The chemical problem at this site on the beta subunit of an Alcaligenaceae aromatic-ring-hydroxylating dioxygenase was how to cover exposed aromatic and aliphatic side chains while accommodating the acids and arginines beside them. The surface spanned loops, strands and a helical stretch, and the binder was a 117-residue nanobody.

Target sequence: MKMIAPDAELRTNIEDFLIAEARMLDQRRFEEWASLFTEDGYYWAPSKPEQQDPWNEVSLFFDDREIMENRIARLRHPKIYAQLPASRAVRQISNIKIDDHEEGGLIQAHSTFFMFEHRPTLPHPVERIFAGHVTHCLLRSDGTFKIASKKVLIANCDAVHDPMFVYF

Starting nanobody: QVQLQESGGGLVQPGGSLRLSCAASGSIDSLYQVGWYRQAPGKQREPVAISLTRRYIKYAEPVKGRFTISRDNAQNKVYLQMNSLKPEDTAVYYCWLYDVLTGEESWGQGTQVTVSS

A model of the two together, with the target as the first chain:
């Protein structure tokens, strides 16, 4: 186990990575975003604050690379959802904390996010606000990072939600 | 909403095998999580085998190594192969599908499995 206190360069590089990820998602560049994950990586959004793992209960999301690709494909073929206009989202990332040690080249980065979603439906638009805690498990790769896992715990994860056609 | 119908249940001796089948009324694809639950008399319904994704399959501890979940998307079917059956496996078995995009669940009507000598 290698004990490293994050230095300013590492912190800056992780912040830049998280900002780039957020921009990909806001710009609906989902295929580029999915490619940030390792081959065995996954994206998990629990449906309850106390959910301990993705196996025992249905989650808001539990996507490996195959599910991400298929979900993105369904989002790109809007005739399945012809009545649902594409969401426009803006998110901010803040409160970044990087754990002070690595194991196996993996770094845990914690953050919070705030996201405004606008769906320009008729006759009235539908707008949602999401906020939550994010944990990225990052692997160093070719001068940048890959995502081994991303956990997103939104503040209202156990509320009744309309279907989600965005990633956080 | 997809309609589900289970078949393949019945009476079997301890140590025997059964293969449960679940027919879906519409196309299923990799966006459905699929699974089997069971409910013994006087007990709560419990998960038996859940395929969250193709790579992530969970089995309840009492059935690990004996039961195998699988699916055939071309035929819109989900299977549960049950080997080395024990009296404790006696229950009504329910097929379950979950559309990960819409959040909709579908349940079958159940098929009885009875393991006794």

All structures were models, and every gain, loss or tie in binding was computed rather than measured. Residues are numbered sequentially along each chain, not by an antibody scheme. Each variant was compared with the parent, meaning the best design up to that point.

The first variant carried T53G in CDR2, where the threonine had packed against the target's Phe62, Asp64 and Ile67 and hydrogen-bonded to Asp64. It ranked worse, and no reliable binding pose emerged. Glycine offers neither a hydroxyl nor a packing surface, and it may also have loosened the loop.

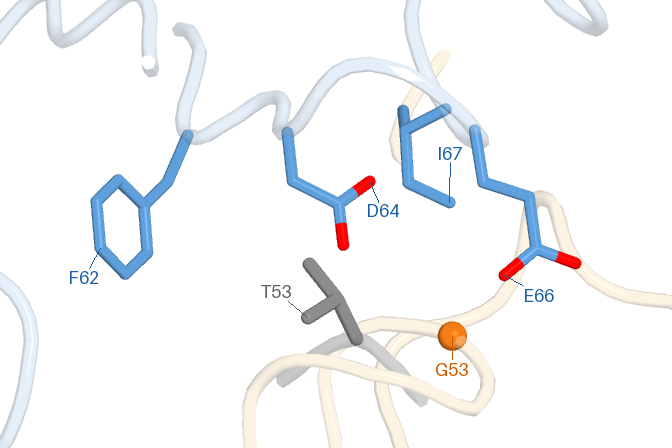
T53G beside the target's Phe62, Asp64, Glu66 and Ile67, with the old side chain in gray, the new one in orange and target residues in blue. Only one of the repeated predictions is pictured each time, with dashes for its possible hydrogen bonds; the discussion ignores those that don't recur across predictions.

Y56V replaced a CDR2 tyrosine that lay against the target's Trp55, Phe62 and Asp64 and hydrogen-bonded to the backbone of Asp40. The mutation was predicted to be harmless, though no improvement, and the parent stayed. Valine retained only the Phe62 contact, suggesting that a little nonpolar packing was enough here.

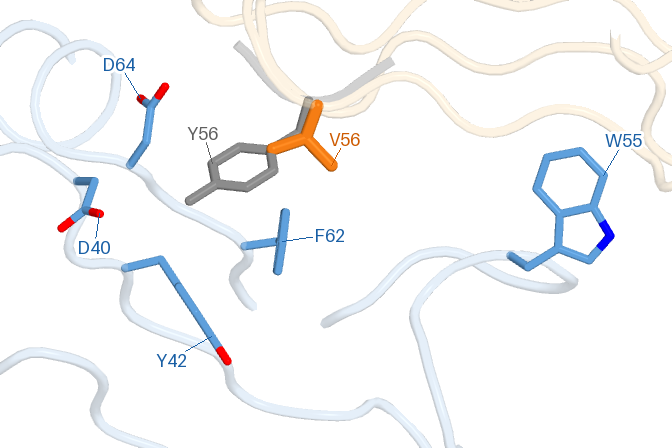
Y56V with the target's Asp40, Tyr42, Trp55, Phe62 and Asp64.

R55K altered the neighboring arginine, which had donated a hydrogen bond to the backbone of the target's Glu39. This variant ranked level with the parent and was not kept. The lysine formed a salt bridge with the target's Asp40, while the binder's Tyr56 lost its bond to that residue's backbone, so the polar gains and losses may have cancelled.

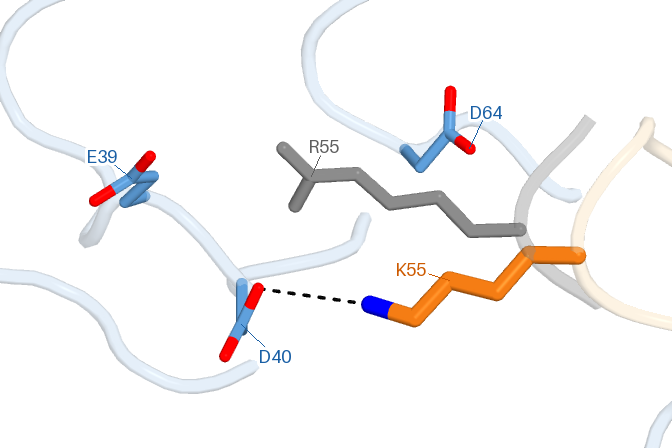
R55K near the target's Glu39, Asp40 and Asp64.

T53L put a larger side chain in place of the threonine that met the target's Phe62, Asp64 and Ile67. It was predicted to be harmful, and the complex could not be modelled with confidence. Since glycine had also fared worse, the position probably suited threonine's modest size, its hydroxyl, or both.

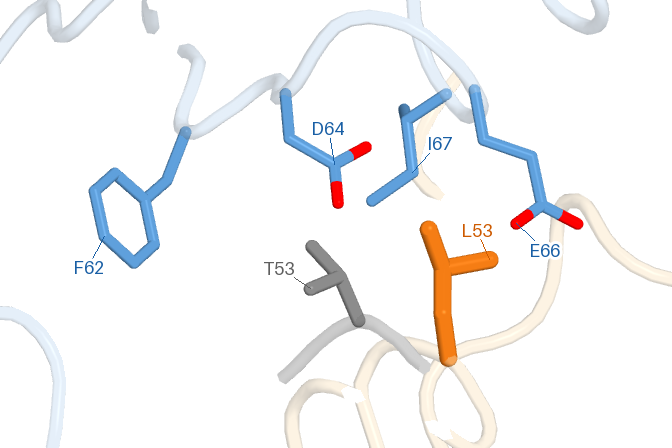
T53L among the target's Phe62, Asp64, Glu66 and Ile67.

K58L changed a CDR2 lysine that rested on the target's Trp55 and hydrogen-bonded to Asn56. The variant ranked better and became the parent. Leucine gave up the hydrogen bond but packed against both Pro54 and Trp55. Those rings plausibly favored a nonpolar neighbor over a charge that is costly to strip of water.

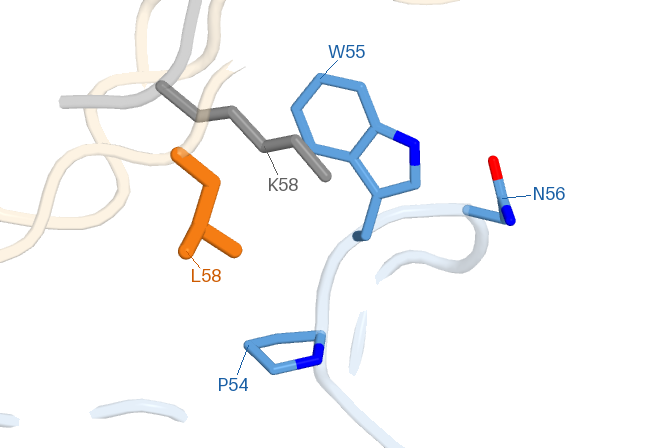
K58L beside the target's Pro54, Trp55 and Asn56.

In the new parent, Leu52 of CDR2 touched the target's Pro54 and Phe62. Its mutation, L52M, ranked far worse and yielded no dependable pose. Methionine is also hydrophobic, so the likely issue was shape, with a longer, flexible chain substituting poorly for a compact, branched one.

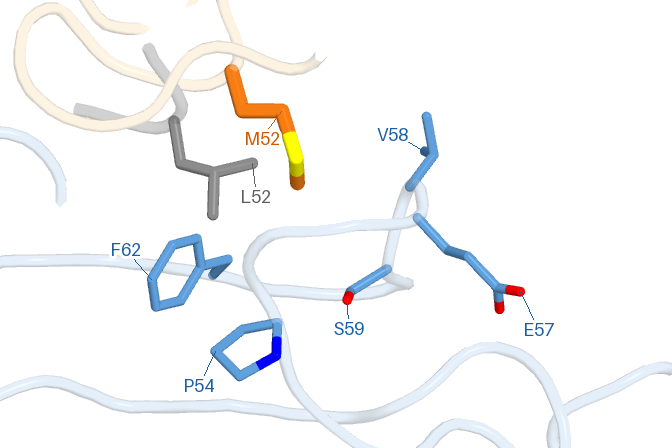
L52M with the target's Pro54, Glu57, Val58, Ser59 and Phe62.

Y56Q revisited the tyrosine, which now packed against the target's Tyr42, Phe62 and Asp64 and still bonded to the Asp40 backbone. The prediction was that it would be very harmful, and the binder's placement became uncertain. Valine had been tolerated, albeit in the earlier parent, so nonpolar character seemed to matter more than the ring itself.

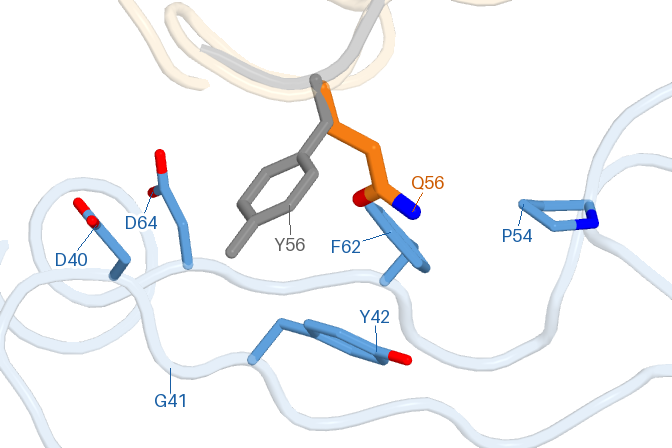
Y56Q, overlaid on the earlier design's pose, with the target's Asp40, Tyr42, Phe62 and Asp64.

The next variant was R54S+V100L+G103F. The binder's Arg54 had formed a salt bridge with the target's Glu66, while in CDR3 Val100 had only grazed Arg71 and Gly103 had no lasting contact. The combination ranked worse and was dropped. In a shifted pose, Phe103 reached the target's Leu60, His161, Pro163 and Met164, and the Leu100 backbone bonded to Arg71, but Ser54 scarcely met Asp64 or Glu66. Losing the salt bridge with little to replace it may have outweighed the new packing, although no single mutation could be blamed.

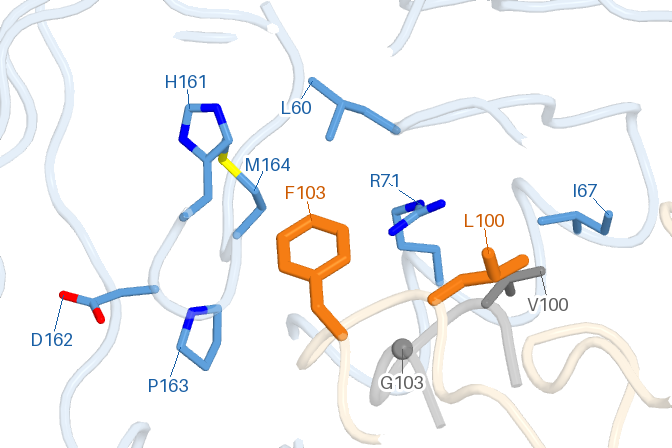
G103F and V100L with the target's Leu60, Ile67, Arg71, His161, Pro163 and Met164.

R54S+Y98R+V100L changed the same salt-bridging arginine and lightly engaged valine, along with a CDR3 tyrosine that lay on the target's Val58. This set ranked far better and was carried forward. The pose again moved, and now Ser54 hydrogen-bonded to the target's Asp64 through both backbone and side chain while touching Glu66. Arg98 kept the Val58 contact and bonded to the Ser59 backbone, and Leu100 packed on Ile67 with its backbone bonded to Arg71. The binder's Ile50 and Leu52 also settled against Val58. Comparison with the preceding variant pointed toward Arg98, but the two also differed at position 103, so the credit belonged to the set.

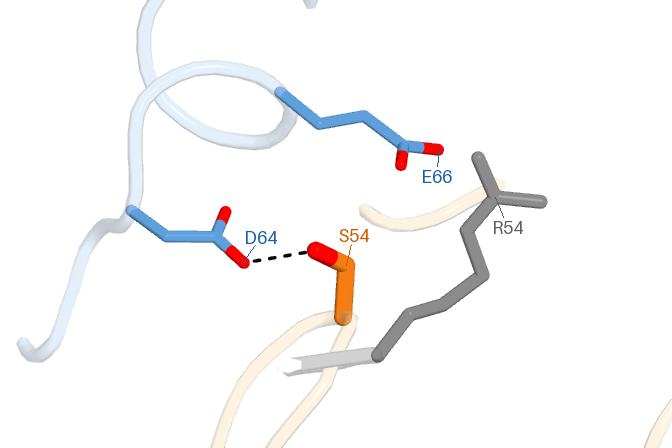
R54S beside the target's Asp64 and Glu66.

G103F was then tested alone, at a glycine that still made no steady contact. It was predicted to be helpful and joined the parent. The ring packed against the target's Leu60, His161 and Met164, apparently covering a largely nonpolar patch that had gone unused. A mutation from a losing combination could thus help in another background.

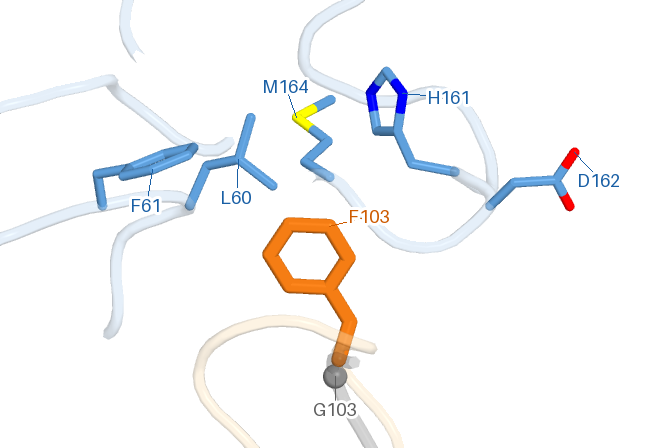
G103F with the target's Leu60, Phe61, His161, Asp162 and Met164.

S30H+L31Y+R98Y touched CDR1 as well as CDR3. Ser30 had hydrogen-bonded to the target's Asn70, Leu31 had packed on Asn70, Arg71 and Arg74, and Arg98 had lain on Val58 while bonding to the backbone of Ser59 and Leu60. The variant ranked far below the parent. His30 leaned on Arg74, Tyr31 found no stable partner, and Tyr98 kept only Val58. The lost hydrogen bonds and helix packing could each have contributed, and their effects were not separated.

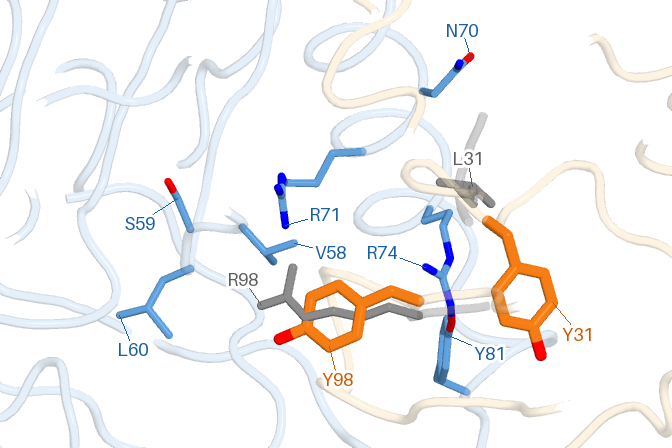
R98Y and L31Y with the target's Val58, Ser59, Leu60, Asn70, Arg71 and Arg74.

D99Q neutralized a CDR3 aspartate that had formed a salt bridge with the target's Arg74. It ranked better and gave the next parent. Glutamine hardly touched Arg74, so the contacts did not explain the gain. Possibly the aspartate had cost more to desolvate than its ion pair repaid.

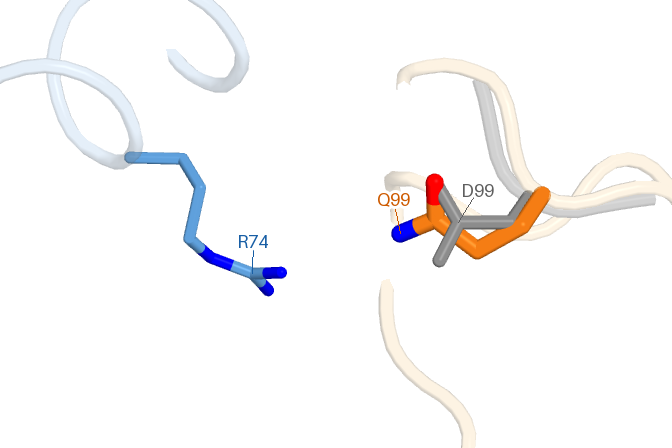
D99Q near the target's Arg74.

L52R introduced a charge where leucine now packed against the target's Trp55, Val58 and Phe62. The mutation was predicted to be strongly harmful. Arginine kept those neighbors, reached Glu57 and bonded to the Trp55 backbone. However, the binder's Ile50 and Trp96 lost Val58, and Arg98 lost its bond to Leu60. As with methionine, a longer side chain seemed to fit badly, here with the added burden of charge in a hydrophobic cluster.

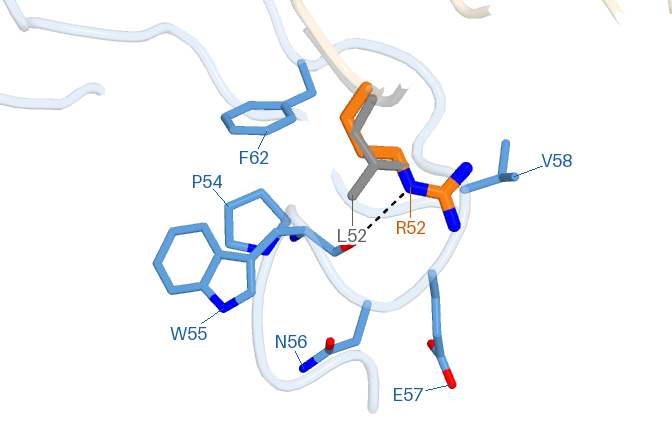
L52R among the target's Trp55, Glu57, Val58 and Phe62.

D29K reversed the charge of a CDR1 aspartate that was paired with the target's Arg74. This ranked far worse, with no trustworthy pose. Attraction had presumably become repulsion, though without a neutral substitution the worth of the salt bridge itself remained unknown.

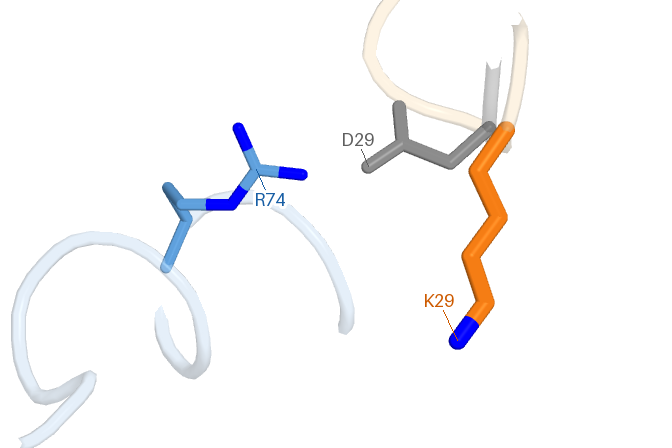
D29K, overlaid on the earlier design's pose, with the target's Arg74.

L100Y enlarged the CDR3 leucine whose backbone bonded to the target's Arg71. The ranking was essentially unchanged, and the parent was retained. Tyrosine packed on Ile67, Asn70, Arg71 and Arg74 and hydrogen-bonded to Asn70, but the binder's Ser30 and Leu31 lost their contacts with Asn70, and Leu31 also left Arg71. The ring seemed mostly to take over surface that CDR1 had already covered.

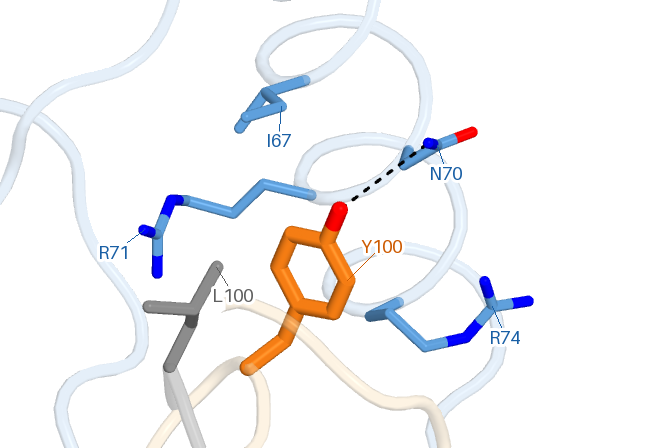
L100Y against the target's Ile67, Asn70, Arg71 and Arg74.

The best design overall carried R54S+K58L+Y98R+D99Q+V100L+G103F. It ranked far better than the starting nanobody, and its interface was predicted with confidence.

Final nanobody: QVQLQESGGGLVQPGGSLRLSCAASGSIDSLYQVGWYRQAPGKQREPVAISLTSRYILYAEPVKGRFTISRDNAQNKVYLQMNSLKPEDTAVYYCWLRQLLTFEESWGQGTQVTVSS

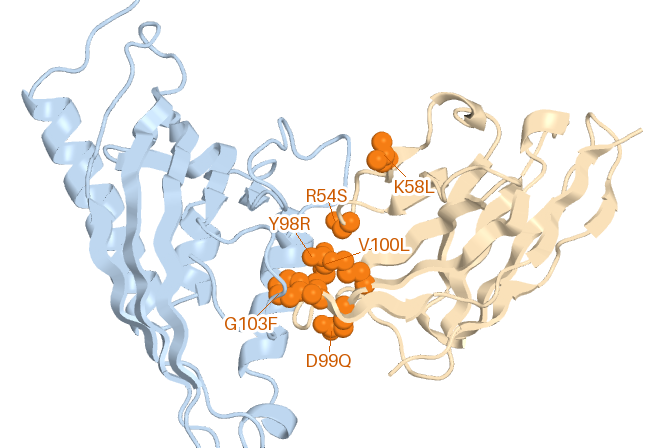
The whole final complex, with the target in pale blue, the binder in pale orange and side chains that differ from the start as orange spheres.

Taken together, the predictions favored well-fitted nonpolar cover for the target's Trp55, Val58 and Phe62. That meant leucine at binder position 52, with Ile50 and Trp96 alongside, a hydrophobic residue at 56 and leucine at 58. They also favored phenylalanine at 103 against the target's Leu60, His161 and Met164. Near the target's Asp64 and Glu66, the preferred design used the small hydroxyl residues Thr53 and Ser54, while its Arg98 bonded to the backbone of Ser59 and Leu60. Ser54 and Arg98, like Leu100, were supported only as part of a set.

Along the target's Asn70, Arg71 and Arg74, the models favored keeping the binder's Asp29, Ser30 and Leu31, with glutamine at 99 and either leucine or tyrosine at 100. They disfavored long or charged side chains at 52, glycine or leucine at 53, glutamine at 56 and a positive charge at 29. Added contacts brought no predicted benefit when they came at the expense of those that neighboring residues already made.